# Stepwise mutation of a minibinder against a DUF2218 domain

The target is a DUF2218 domain-containing protein from Propioniciclava, possibly one domain of a longer chain. All structures and binding effects here come from computation, not laboratory measurement.

Target sequence: MVSFRSTAVVPTDRAARFGKQLSSHLGRRHGGTWSEEDQRGSVTFEVASATLEASPEALTLTVLTDDPDAVPRFENVVGRHLVRFGRDANFVVTWRRSDGSPGTEQRFDDSEDEHPARPAREGDPAQEEQR

Starting 65-residue binder: MRYRDLSPEEKRFVQFAVREMHVPGARPSPEFRERFARLSPEQRERIMAWFRKNFPEEYRRFFAQ

Predicted structure:
């Protein structure tokens, strides 16, 4: 009956939009819900669950599991998806665990890095901005 | 005041600060105090107001002591 919890708080004034998007995306393969009334979502993985709570200025993410080895994996699942959904927001998702041990961190480019930099051509290609 | 109205420097501090504040029982670290002190008085006031509104319990632990 020992539960391991990890929490990340992400400042943003688009918390509900990202919370709904994240719940819906992860919920396609797993059990997932989003409540517009509660501004809250949940995702049930095989050995873990996640909750997503939106306030006007922050999205709070919680991972809960009975398996301590699953904690970093599901931190990464949730955090990497948020970072990708909010690539223009430059999110840094840093997790804090209830047992005091350091959690993982996800940020754009480090989690999806294809290469260190775009080609250094003059006259910046604007195509990535258009996405 | 909303998060989007903060400058990039202020946003970087807020992201750093929420990381420290959501640890149960946490108090300001030396790094927190140094980074907060490097902000201008106006920037500190804006950040404190944002936390007071949006994270009142953490605000009391970190700013109102």

The target's site spans strands carrying Thr7, Val9, Pro11, Ala58, Thr94 and Arg96, and loops bearing Asp13 and Glu57. The binder lays its first helix across these strands, while its N-terminal loop and third helix reach the loops. Each step mutates the current lead, initially the starting design.

## Step 1: Y3F

Swap in Y3F and the binder ends up weaker in prediction. Tyr3, in the binder's N-terminal loop, rests against target Pro11 and Thr12 and makes a backbone hydrogen bond with Glu57. Phenylalanine lacks only the hydroxyl, yet the variant cannot be placed reliably, suggesting that this polar tip matters. The lead stands.

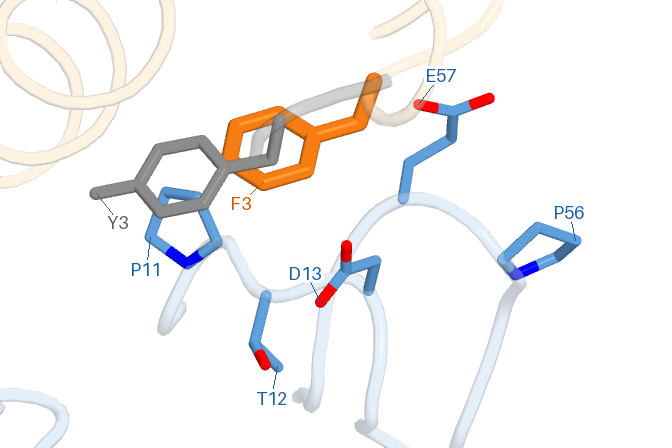
Y3F near target Pro11, Thr12 and Glu57, with the old side chain gray, the new one orange and target residues blue. Each close-up shows one of several predicted models, with close polar atoms joined by dashes; the text counts only contacts that most of the models share.

## Step 2: R19Y

Predicted affinity after R19Y is greatly improved. In the binder's first helix, Arg19 touches target Thr94 and forms a salt bridge with Glu105, but brings its positive charge close to Arg96. Tyrosine gives up the bridge, keeps a backbone hydrogen bond with Arg96 and lies against both Thr94 and Arg96. Replacing repulsion with ring packing probably explains the gain. R19Y is carried forward.

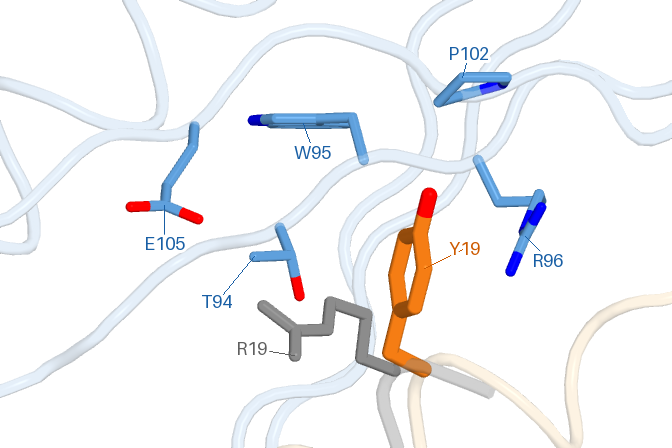
R19Y beside target Thr94, Arg96 and Glu105.

## Step 3: Y19L/F55Y

The Y19L/F55Y variant, modelled with the target, is seemingly a far weaker binder, with no dependable placement. Leucine removes the ring facing target Thr94 and Arg96. Binder Phe55, in a loop, gains a hydroxyl where it meets the nonpolar target Val9 and Ala58. Either could be responsible, and both are dropped.

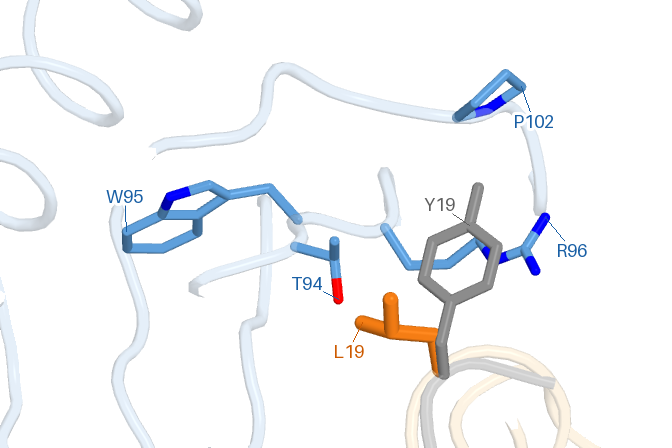
Y19L laid onto the earlier design's pose, near target Thr94 and Arg96.

## Step 4: N54L

If the binder undergoes N54L, its complex is expected to form much less readily. Asn54, in the binder's third helix, lies against target Glu57, and the leucine variant finds no convincing pose. A polar amide plausibly suits this acidic neighbour better than a hydrocarbon does. Asn54 stays.

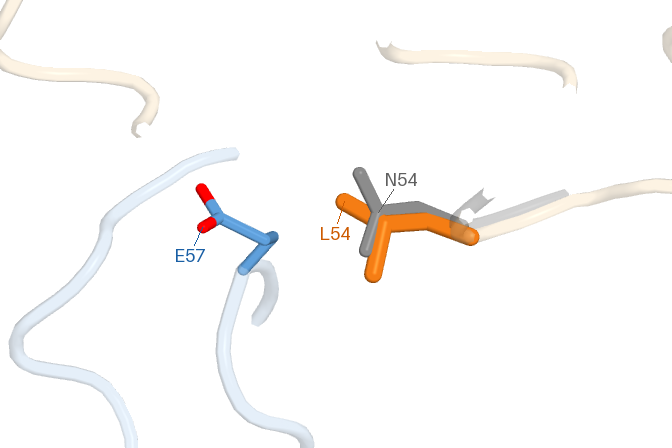
N54L next to target Glu57.

## Step 5: V18T/V23L

Set against the current lead, V18T/V23L shows inferior predicted binding. Thr18, in the first helix, still meets target Val9 and Pro11, but puts a hydroxyl on that nonpolar patch. Loop residue Leu23 only grazes target Arg96, which valine contacted. Binder Gln15 and His22 gain hydrogen bonds, but Gln15 leaves Pro11 and Tyr19 leaves Arg96. Neither mutation is kept.

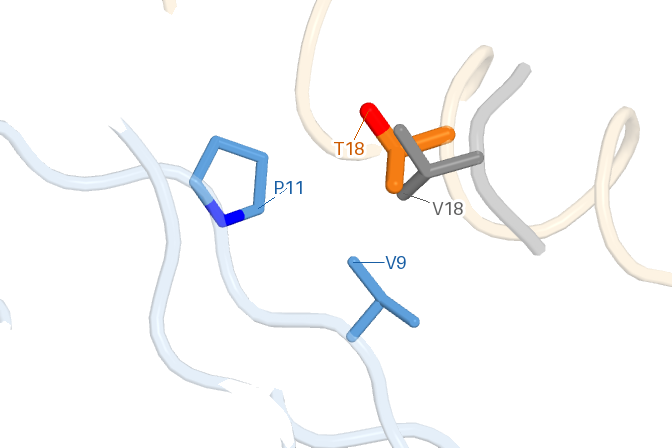
V18T facing target Val9 and Pro11.

## Step 6: R2E/Y19N

In the R2E/Y19N variant, the modelled association is weaker than in the current lead. Binder loop position 2 is marginal to the interface with either residue. Asn19 hydrogen-bonds to target Thr94 but no longer lies against Arg96, and binder Trp50 loses target Pro11. The lost packing may outweigh the added hydrogen bonding. The lead stands.

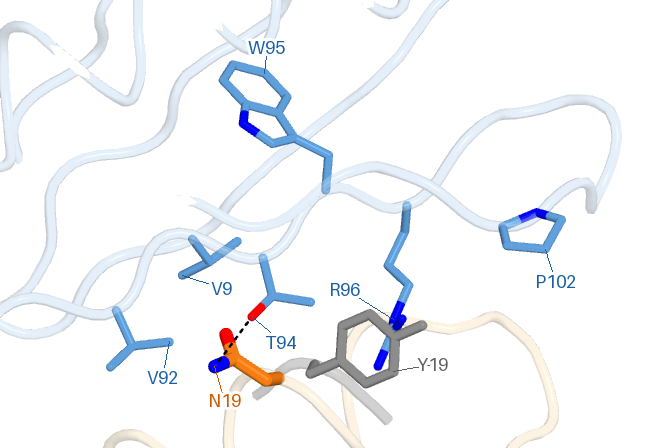
Y19N near target Thr94 and Arg96.

## Step 7: V14I/H22L

Swap in V14I/H22L and the predicted result is a stronger binder. Both lie in the first helix. Ile14 keeps valine's contact with target Pro11. His22 touches only Val9 in the current lead, whereas Leu22 reaches target Thr7, Val9 and Arg96. Broader nonpolar coverage is a likely reason, though the mutations share the credit. Both are carried forward.

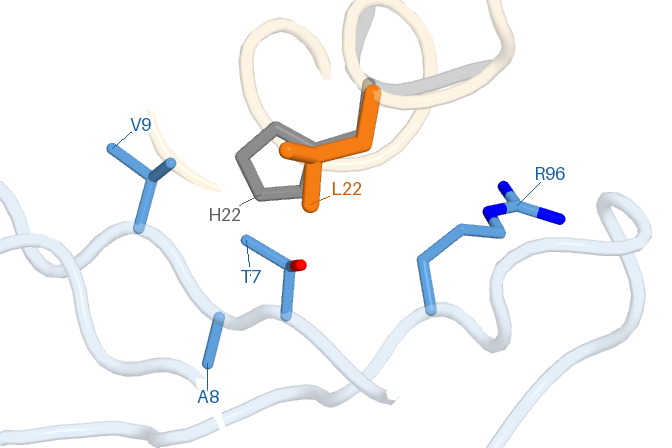
H22L among target Thr7, Val9 and Arg96.

## Step 8: R27E/K53R

With R27E/K53R, computed affinity is reduced. Binder loop position 27 has no lasting target contact either way. Arg53, in the third helix, newly touches target Pro56 and forms a salt bridge with Glu57. However, binder Gln15 and Val18 lose target Pro11, and Tyr3 loses Thr12, so the gains around Glu57 may cost packing elsewhere. Both are dropped.

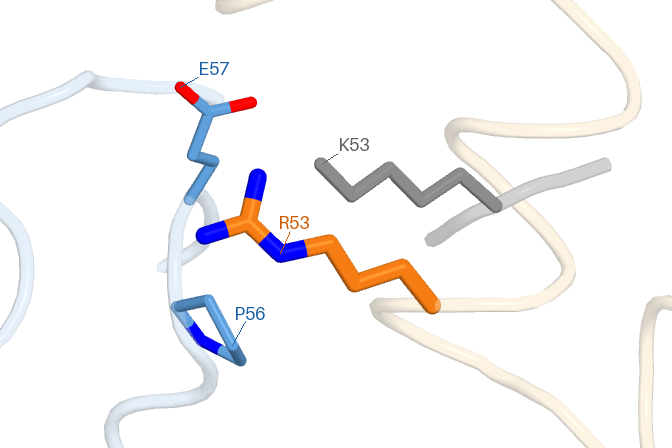
K53R beside target Pro56 and Glu57.

## Step 9: L6F/E58Q

The modelled L6F/E58Q variant appears to be a stronger binder. Neither binder position, 6 in the N-terminal loop or 58 in the fourth helix, steadily touches the target before or after. Binder Trp50 even loses target Pro11, so the contacts do not explain the gain. Both mutations join the lead.

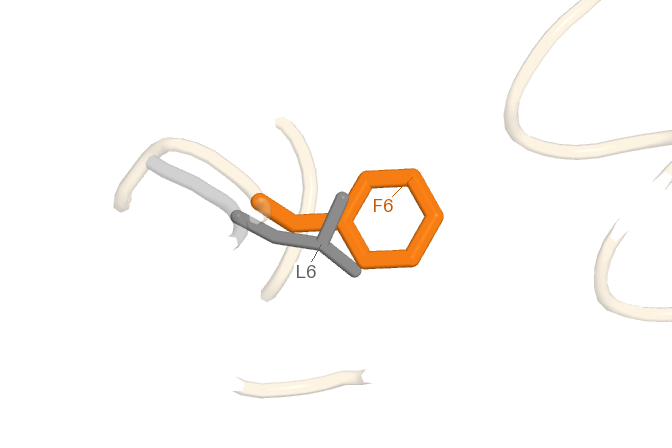
L6F, with no target residue close enough to draw.

## Step 10: Y19W/L22M

With Y19W/L22M, the complex is predicted to form less readily. Trp19 keeps target Thr94 and Arg96, adding Pro102 and a backbone hydrogen bond with Arg96. Met22 adds target Ala8 to leucine's partners. Wider contact does not help here, for reasons that remain unclear. The lead stands.

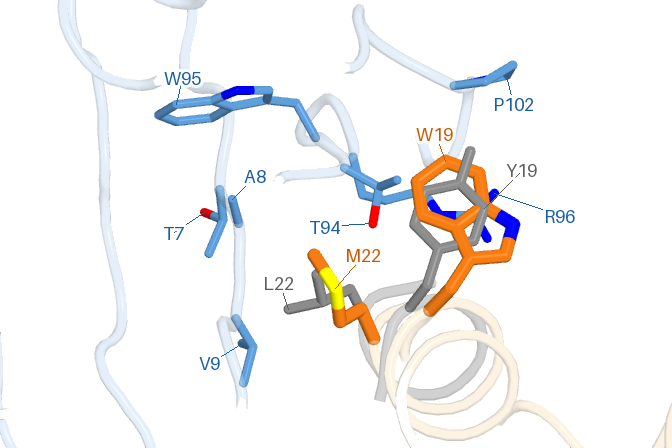
Y19W/L22M with target Ala8, Val9, Thr94, Arg96 and Pro102.

## Step 11: Y19R/L22H

Against the current lead, Y19R/L22H has far inferior computed binding. Both positions revert to their starting residues. Arg19 loses target Arg96 and sits near another positive charge, Arg107. His22 gains a backbone hydrogen bond with Arg96 but loses Thr7, and binder Phe55 leaves target Ala58. Repulsion and thinner packing probably combine. Neither reversion is kept.

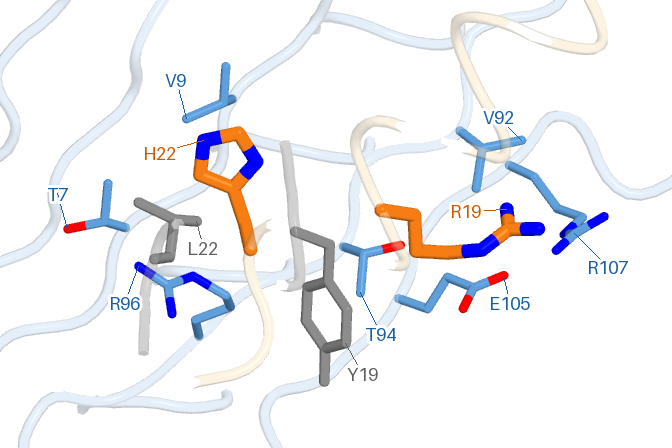
Y19R/L22H near target Thr7, Val9, Arg96 and Arg107.

## Step 12: V18S/E20L

In the V18S/E20L variant, predicted attachment is weaker. Small, polar Ser18 scarcely reaches target Val9 and Pro11. In the same helix, Leu20 loses the salt bridge that Glu20 makes with target Arg96 and has no steady partner. Either loss could account for the decline, and both mutations are dropped.

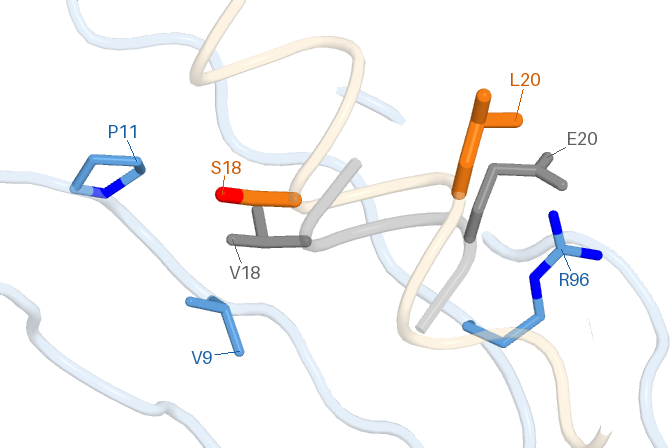
V18S/E20L with target Val9, Pro11 and Arg96.

## Step 13: Y3R

Swap in Y3R and the binder is expected to be much weaker. Binder Tyr3 contacts target Pro11 and makes a backbone hydrogen bond with Glu57. Despite the acid nearby, the arginine variant has no trustworthy pose. Together with Y3F, this suggests that both ring and hydroxyl count. Tyr3 stays.

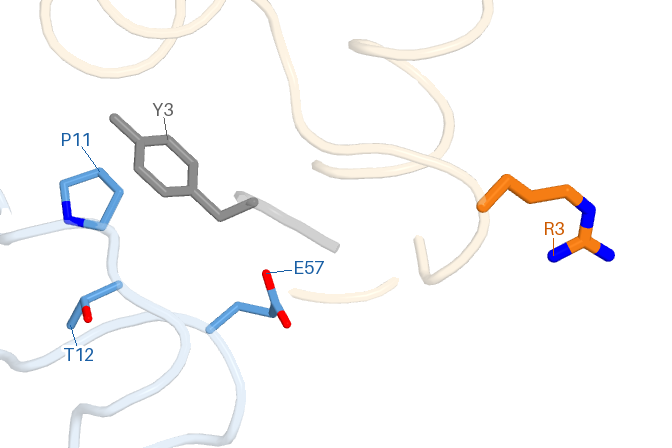
Y3R laid onto the earlier design's pose, near target Pro11, Thr12 and Glu57.

## Step 14: Y19R

Modelled affinity after Y19R alone is greatly reduced. Arg19 regains its salt bridge with target Glu105, but trades packing against Arg96 for a like-charge approach, and binder Leu22 loses target Thr7. This mirrors step 2 and supports the inference that positive charge is unwelcome here. Tyr19 stays.

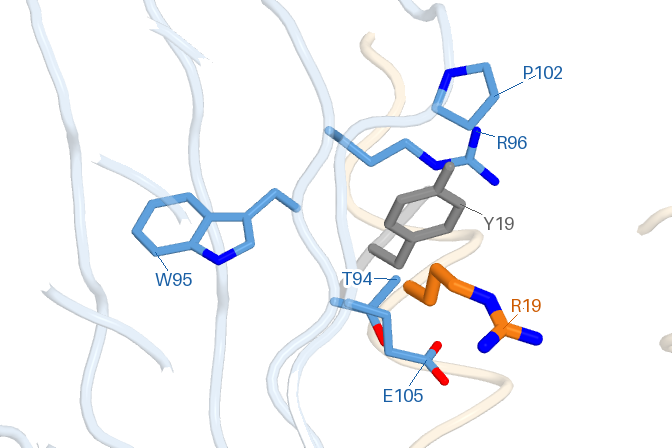
Y19R beside target Thr94, Arg96 and Glu105.

## Step 15: E20Q/V23Y

Modelled in complex, E20Q/V23Y looks like a far weaker binder. Neutral Gln20 loses the salt bridge with target Arg96, while Tyr23 contacts Arg96 as valine does. The missing acid is a shared suspect with step 12, though the added bulk at binder position 23 may contribute. The lead stands.

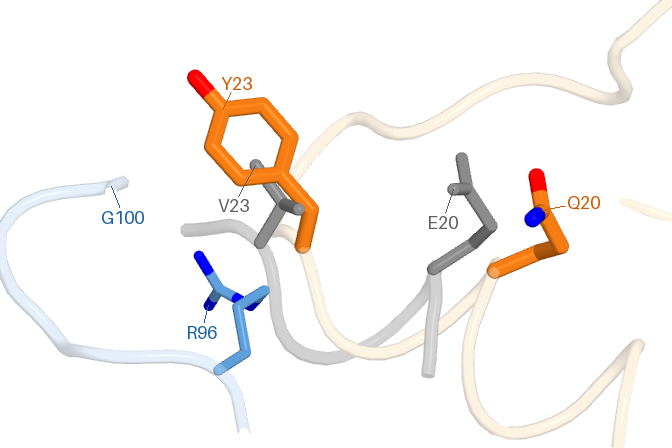
E20Q/V23Y near target Arg96 and Gly100.

## Step 16: R4E/Y19M

If the binder undergoes R4E/Y19M, the complex is predicted to form far less readily. In the N-terminal loop, Glu4 turns a salt bridge with target Asp13 into a meeting of negative charges. Met19 spreads to target Ala8, Val9 and Trp95, while binder Phe55 loses target Ala58. Repulsion is a plausible cause, though not isolated. Both are dropped.

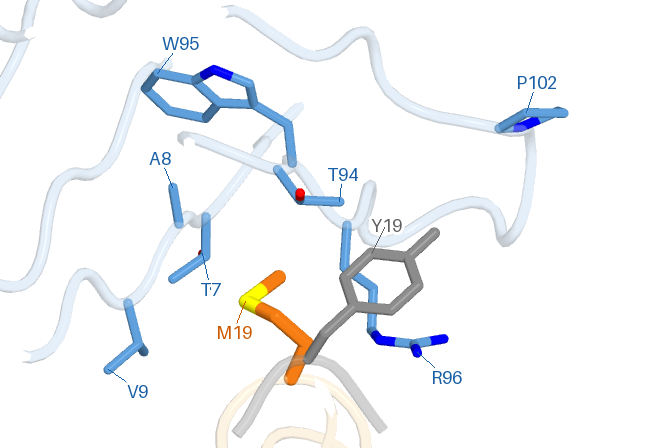
Y19M among target Ala8, Val9, Thr94, Trp95 and Arg96.

## Step 17: V23G

Compared with the current lead, V23G is about indistinguishable in predicted binding. Glycine gives up most of valine's contact with target Arg96, while binder Glu20 gains a backbone hydrogen bond with that residue. Either this compensates or the valine contributes little. The lead is unchanged.

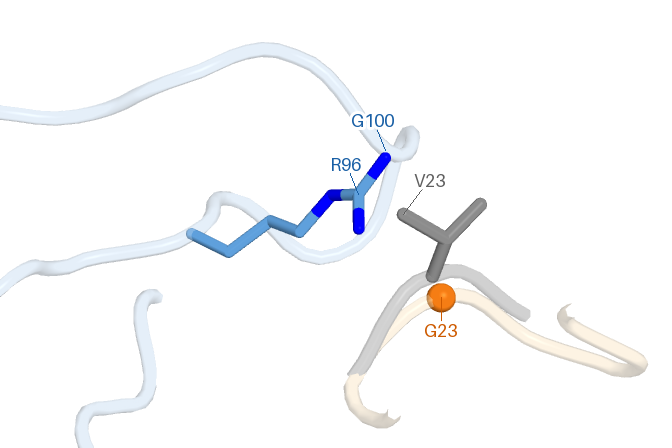
V23G near target Arg96 and Gly100.

## Step 18: R4I/W50A

In the R4I/W50A variant, the computed association is far weaker, and its placement is uncertain. Isoleucine cannot form binder Arg4's salt bridge with target Asp13. Alanine removes the third-helix indole that lies against target Glu57 and hydrogen-bonds to it. The two effects cannot be separated, and neither mutation is kept.

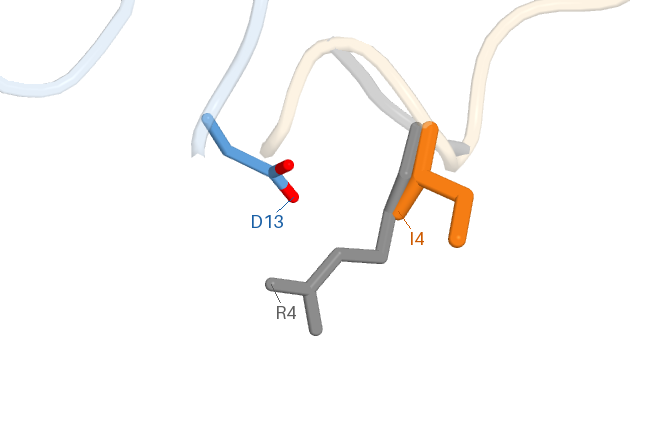
R4I laid onto the earlier design's pose, beside target Asp13.

## The resulting design

The best design is the lead from step 9, carrying L6F/V14I/R19Y/H22L/E58Q. Its interface is modelled with confidence, and its predicted binding is far better than the starting design's.

Final sequence: MRYRDFSPEEKRFIQFAVYEMLVPGARPSPEFRERFARLSPEQRERIMAWFRKNFPEQYRRFFAQ

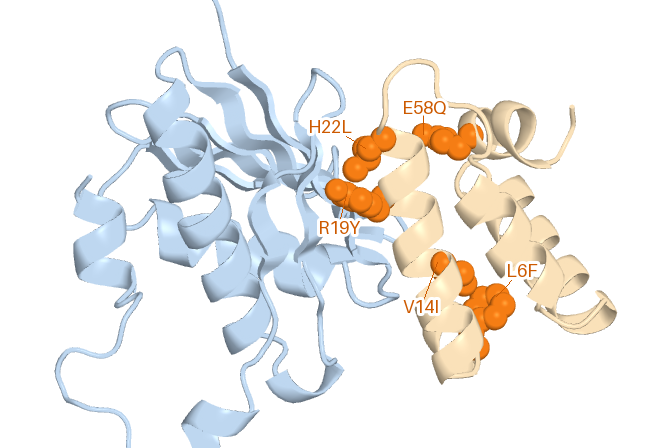
The final complex, with the target pale blue, the binder pale orange and side chains that differ from the start as orange spheres.

## What this target wants

The predictions favor nonpolar cover for the target strands: binder Ile14 and Val18 at Pro11, and Val18, Leu22 and Phe55 around Val9. Target Arg96 is best met by neutral Tyr19, with acidic Glu20 alongside. At the target's acidic loops, they favor binder Arg4 opposite Asp13, and Tyr3, Trp50 and Asn54 around Glu57. Binder position 23 can do without a side chain.

The clearest things to avoid, each tested alone, are arginine at binder position 19, phenylalanine or arginine at 3, and leucine at 54. Paired mutations also caution against polar residues at 18, bulk at 23, and losing the charges at 4 and 20. An added salt bridge or a wider footprint does not by itself improve predicted binding.